Engineer: The starting design is a 63-residue minibinder: MFTEKQKEIIESFALQQALFGAPPGPKKLLTLITKEVVKKYGIDYEDYKEEAKKVLKEYFKNQ

Its target is a bacterial DUF305 domain-containing protein: MKTIAIMTAALFAAAPALAQQTGHQGMDHQGMNHAGMMQPSAANPYGPDMMKMHERMMAAKGADAGETWIRQMIEHHRGAITMSQTALRSTRNAEIRREAQKTIDSQNREIATLNAMLRKMGKNPQ

How does the binder sit?

Analyst: Its first helix hydrogen-bonds to target N44 through S12 and Q16, and sets F20 among target methionines. Its second helix lays L29 against target S84, E99 and A100. Every structure and outcome here is a computed prediction, not a laboratory measurement.

Engineer: How does S12D compare with the start?

Analyst: Its predicted affinity falls short. Serine's hydrogen bond to target N44 disappears, and aspartate only grazes target G36 and N44 as the binder shifts.

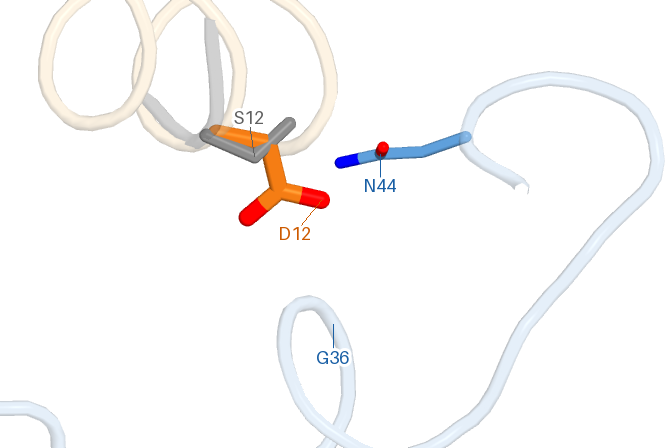
S12D beside target G36 and N44, with the old side chain gray, the new one orange and target residues blue. In every panel, a dashed line is a polar contact in that particular model; only those that persist from model to model count as bonds in the text.

Engineer: Does P23T make a better binder?

Analyst: Yes, as modelled, and it becomes the current lead. The loop proline hardly reaches the target, whereas threonine rests on target M7 and H76. Binder L19 also gains a backbone hydrogen bond to that histidine, perhaps because a freer loop lets the binder reseat.

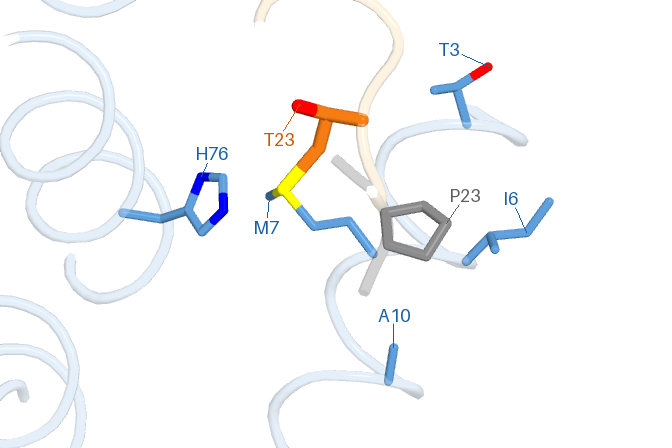
P23T near target M7 and H76.

Engineer: Would Q16I/L32K lose grip?

Analyst: Yes, its predicted grip loosens. Isoleucine cannot keep glutamine's hydrogen bond to target N44. On the second helix, K32 gains a salt bridge to target E95, but binder K28 loses its own to target E99.

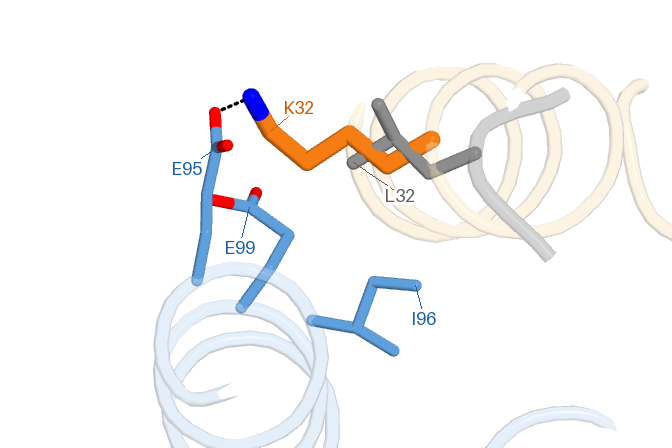
L32K near target E95, I96 and E99.

Engineer: Does Q16V/L29Q bind more tightly or more loosely?

Analyst: Far more loosely, by prediction, with no reliable placement. Valine removes a hydrogen-bonding side chain, while glutamine puts a polar group where leucine nestles among target M83, A100 and their neighbors. Either could be responsible.

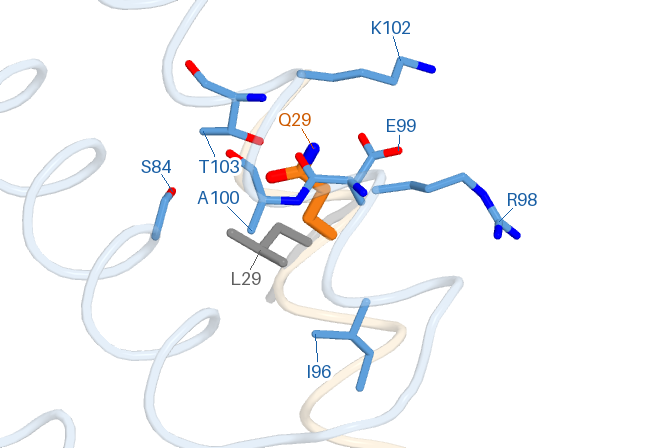
L29Q overlaid on the earlier pose, near target S84, E99 and A100.

Engineer: Should L29R go into affinity maturation?

Analyst: No, it is predicted to undermine binding severely. This change alone leaves no dependable pose, suggesting that leucine's snug site cannot accommodate a long, charged side chain.

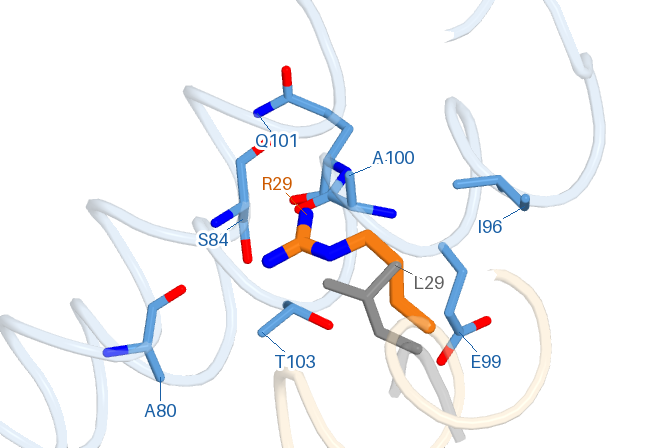
L29R overlaid on the earlier pose, near target S84, A100 and T103.

Engineer: Which way does affinity move with Q16F/L30F?

Analyst: Downward, in the prediction. F16 still lies against target Y46 and M50 but gives up the hydrogen bond to target N44. On the second helix, F30 only skims target M83, which leucine contacts well. The two effects cannot be separated.

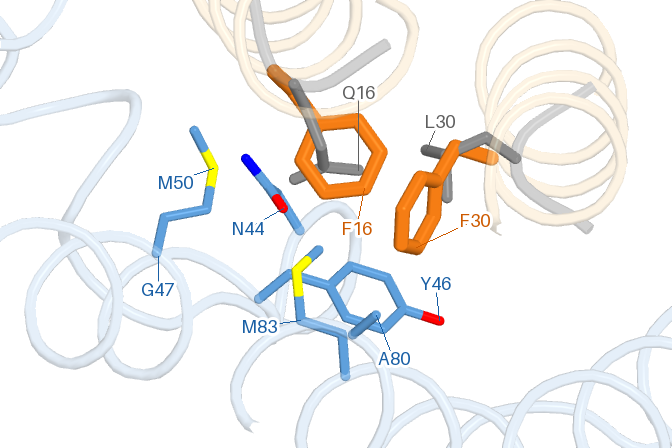
Q16F/L30F near target N44, Y46, M50 and M83.

Engineer: How does S12D/F13Y compare with the current lead?

Analyst: It is predicted to outperform it, so both changes join P23T. Tyrosine's added hydroxyl offers a hydrogen-bond donor, and Y13 bonds to the backbone of target A43 while contacting target N44 and Y46. In the shifted pose, D12 bonds to target N44. Since S12D alone weakens the start, tyrosine plausibly drives the gain, though no mutant isolates it.

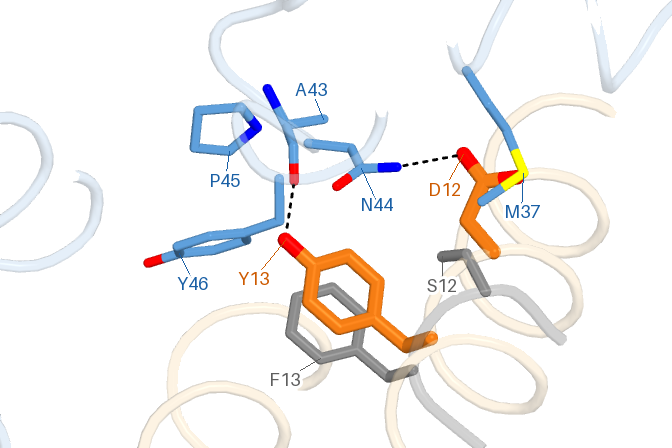
S12D/F13Y beside target A43, N44 and Y46.

Engineer: Is A18K/P24Y a better binder?

Analyst: No, it is modelled as far poorer, with no trustworthy pose. Neither A18 in the first helix nor P24 in the loop steadily touches the target in the current lead, so contacts do not explain this.

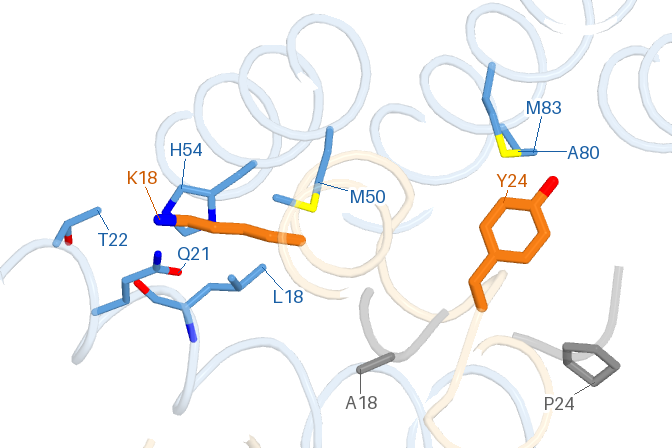
A18K/P24Y overlaid on the earlier pose, with target L18, M50 and M83.

Engineer: Would D12Y/Q16L loosen the hold?

Analyst: Yes, it is expected to. Y12 reaches the backbone of target N44, Y46 and G47, but leucine forfeits glutamine's bond to target N44, and binder Y13 slips off that residue. Added contacts need not mean a better fit overall.

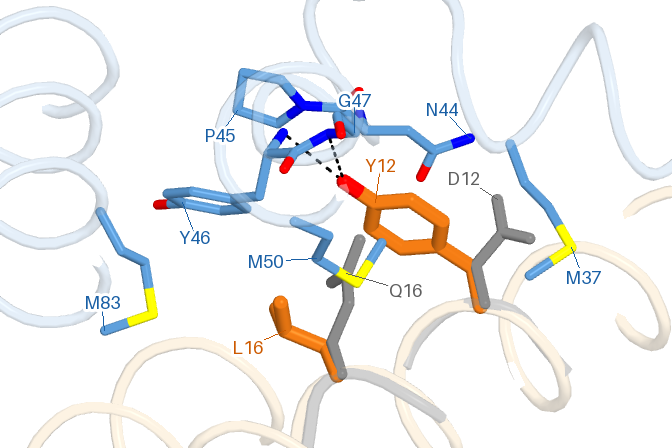
D12Y/Q16L near target N44, Y46, G47 and M50.

Engineer: Is Y41K tighter or looser than the current lead?

Analyst: Much looser, as computed. This second-helix tyrosine leans on target A43; lysine scarcely reaches it, and the binder shifts. A broad ring probably covers that small nonpolar side chain better than a flexible, charged one does.

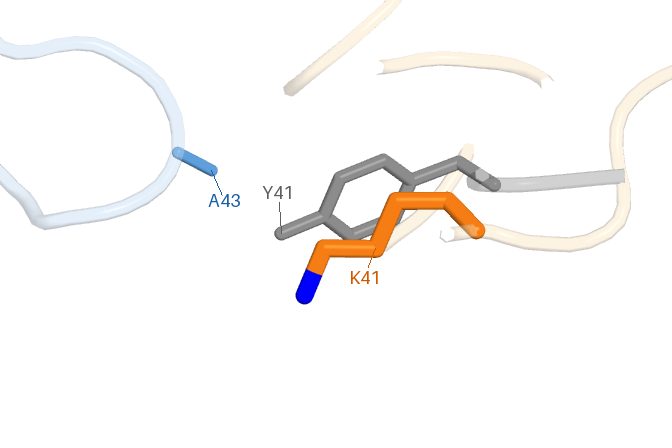
Y41K beside target A43.

Engineer: Is Q63L worth carrying forward?

Analyst: It is optional, with predicted binding about level, so the current lead stays. The binder's last residue loses contact with target Q20, which suggests that contact matters little.

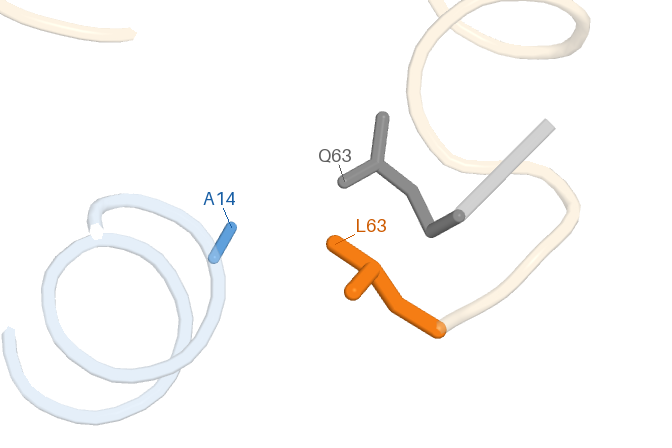
Q63L with target A14.

Engineer: Where does Y13R/E36Q take affinity?

Analyst: Essentially nowhere, by prediction, and neither change is kept. R13 trades tyrosine's contacts for a hydrogen bond to target N44, while binder Q16 loses its own. On the second helix, Q36 retains the bond to target T91 but not N93. New packing on target Y46 and I96 may compensate.

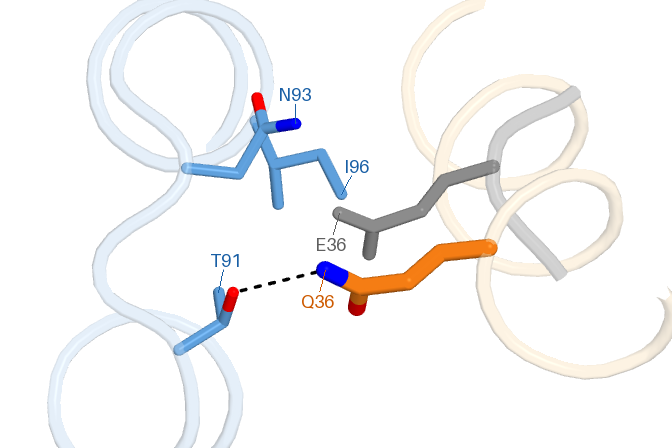
E36Q near target T91, N93 and I96.

Engineer: How does L29F/E36Q measure up?

Analyst: It falls far short in the prediction. The ring reaches target A87 and I96 but leaves T103, the binder shifts, and Q36 again misses target N93. Because E36Q is tolerated alongside Y13R, excess bulk at binder position 29 is the likelier cause.

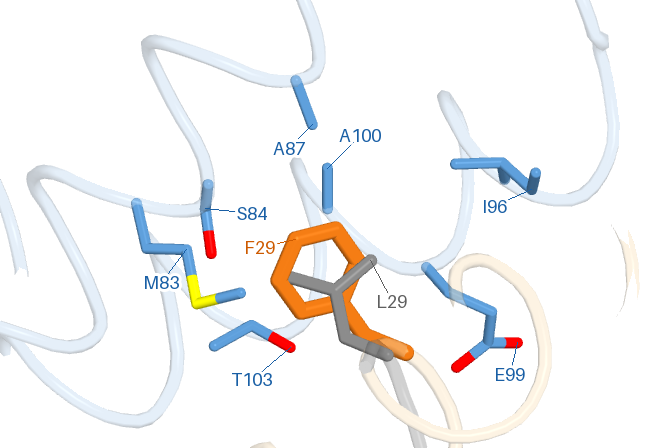
L29F among target M83, A87, I96 and A100.

Engineer: Does T23I/V37A bind better?

Analyst: No, it is predicted to be far poorer. I23 adds contacts with target L11 and M73, and second-helix position 37 only brushes target A43 either way. Elsewhere, binder D12 and E36 lose hydrogen bonds to target N44 and N93, respectively. Those losses may matter, but neither change can be singled out.

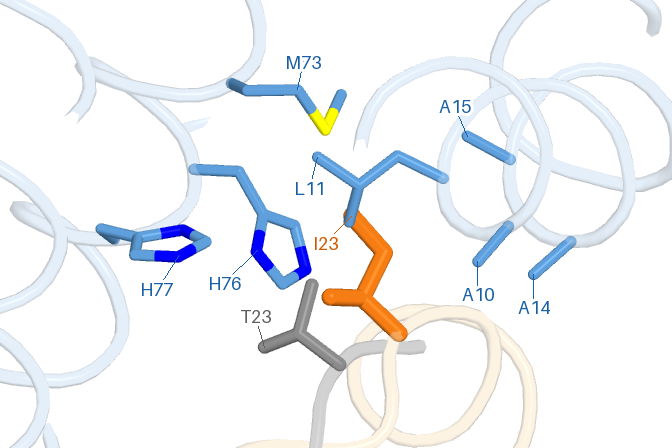
T23I near target L11, M73 and H76.

Engineer: Would A22Q/L29K lose grip?

Analyst: Yes, its modelled grip loosens sharply, and no convincing pose emerges. The loop alanine has only glancing contacts, whereas L29 is closely surrounded. The result echoes L29R, pointing to lysine without clearing A22Q.

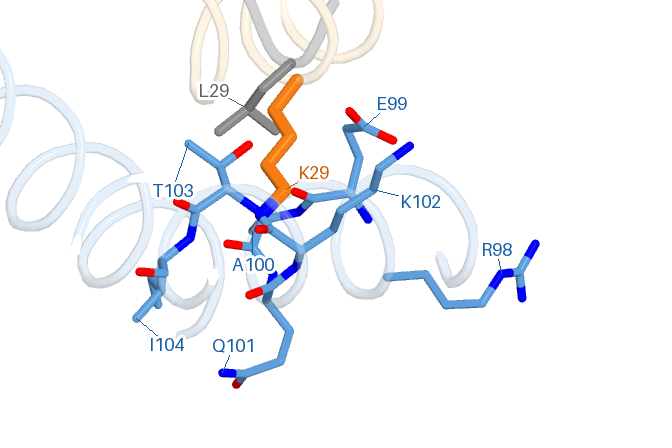
L29K overlaid on the earlier pose, near target E99, A100 and T103.

Engineer: Does Q16F/L19F hold more tightly or more loosely?

Analyst: More tightly, as predicted, making it the current lead. F16 exchanges the bond to target N44 for packing on target Y46 and M83. Along the same helix, F19 keeps leucine's contacts with target L18, M50 and H76, and binder A22 now meets that histidine too. Aromatic rings suit methionine-rich surfaces, but Q16F loses when paired with L30F, so any benefit from it seems to depend on context.

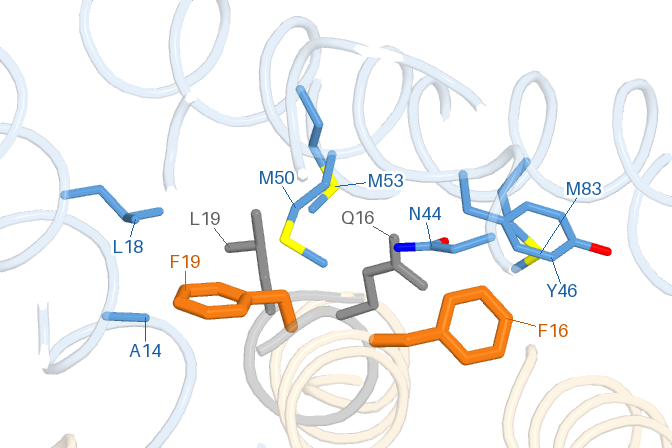
Q16F/L19F near target L18, Y46, M50 and M83.

Engineer: Should Y41R go into affinity maturation?

Analyst: No, it is expected to weaken binding. Like lysine, arginine makes little contact with target A43, supporting the idea that this spot prefers a ring.

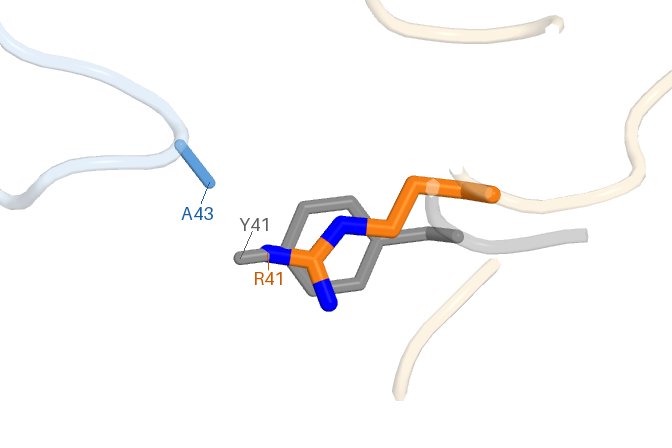
Y41R beside target A43.

Engineer: Which direction does affinity go with P26I?

Analyst: Downward, as modelled. Early in the second helix, isoleucine keeps target A80 and adds M83 and T103. However, the pose moves and binder A22 and T23 both leave target H76, which may outweigh the extra packing.

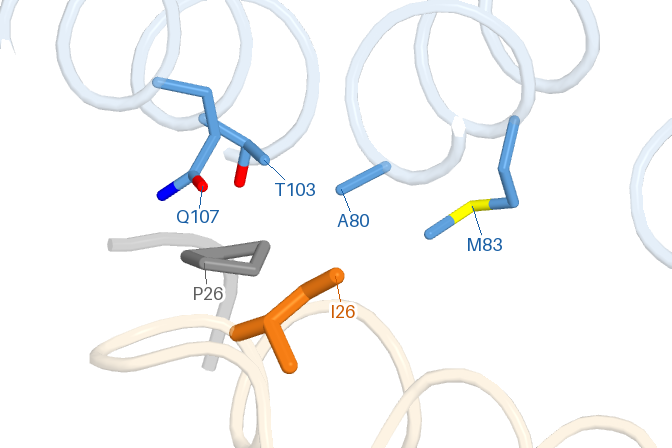
P26I near target A80, M83 and T103.

Engineer: Which design is best overall?

Analyst: The mutant carrying S12D/F13Y/Q16F/L19F/P23T, predicted to bind far better than the start: MFTEKQKEIIEDYALFQAFFGATPGPKKLLTLITKEVVKKYGIDYEDYKEEAKKVLKEYFKNQ

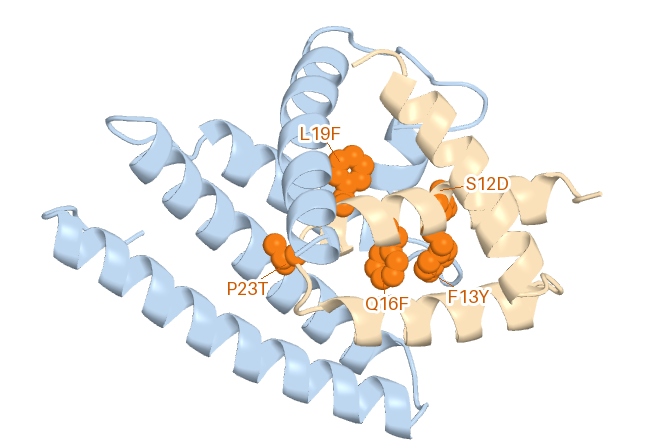
The final complex, with the target pale blue, the binder pale orange and side chains that differ from the start as orange spheres.

Engineer: What does this target want from a binder?

Analyst: The predictions favor a nonpolar center, with binder F16, F19 and F20 covering the surface around target Y46, M50 and M83, and leucine at binder position 29 fitting between target M83 and A100. Polar contacts flank it: binder D12 and Y13 bond to the target's A43–N44 loop, binder E36 to target T91 and N93, and binder K28 pairs with target E99. They also favor threonine at binder position 23 beside target H76, proline at 26 and tyrosine at 41.

They disfavor charge at position 29, and probably polar or bulkier residues there too, along with lysine or arginine at 41. S12D/F13Y and Q16F/L19F are best kept as pairs, since that is how their predicted gains appear.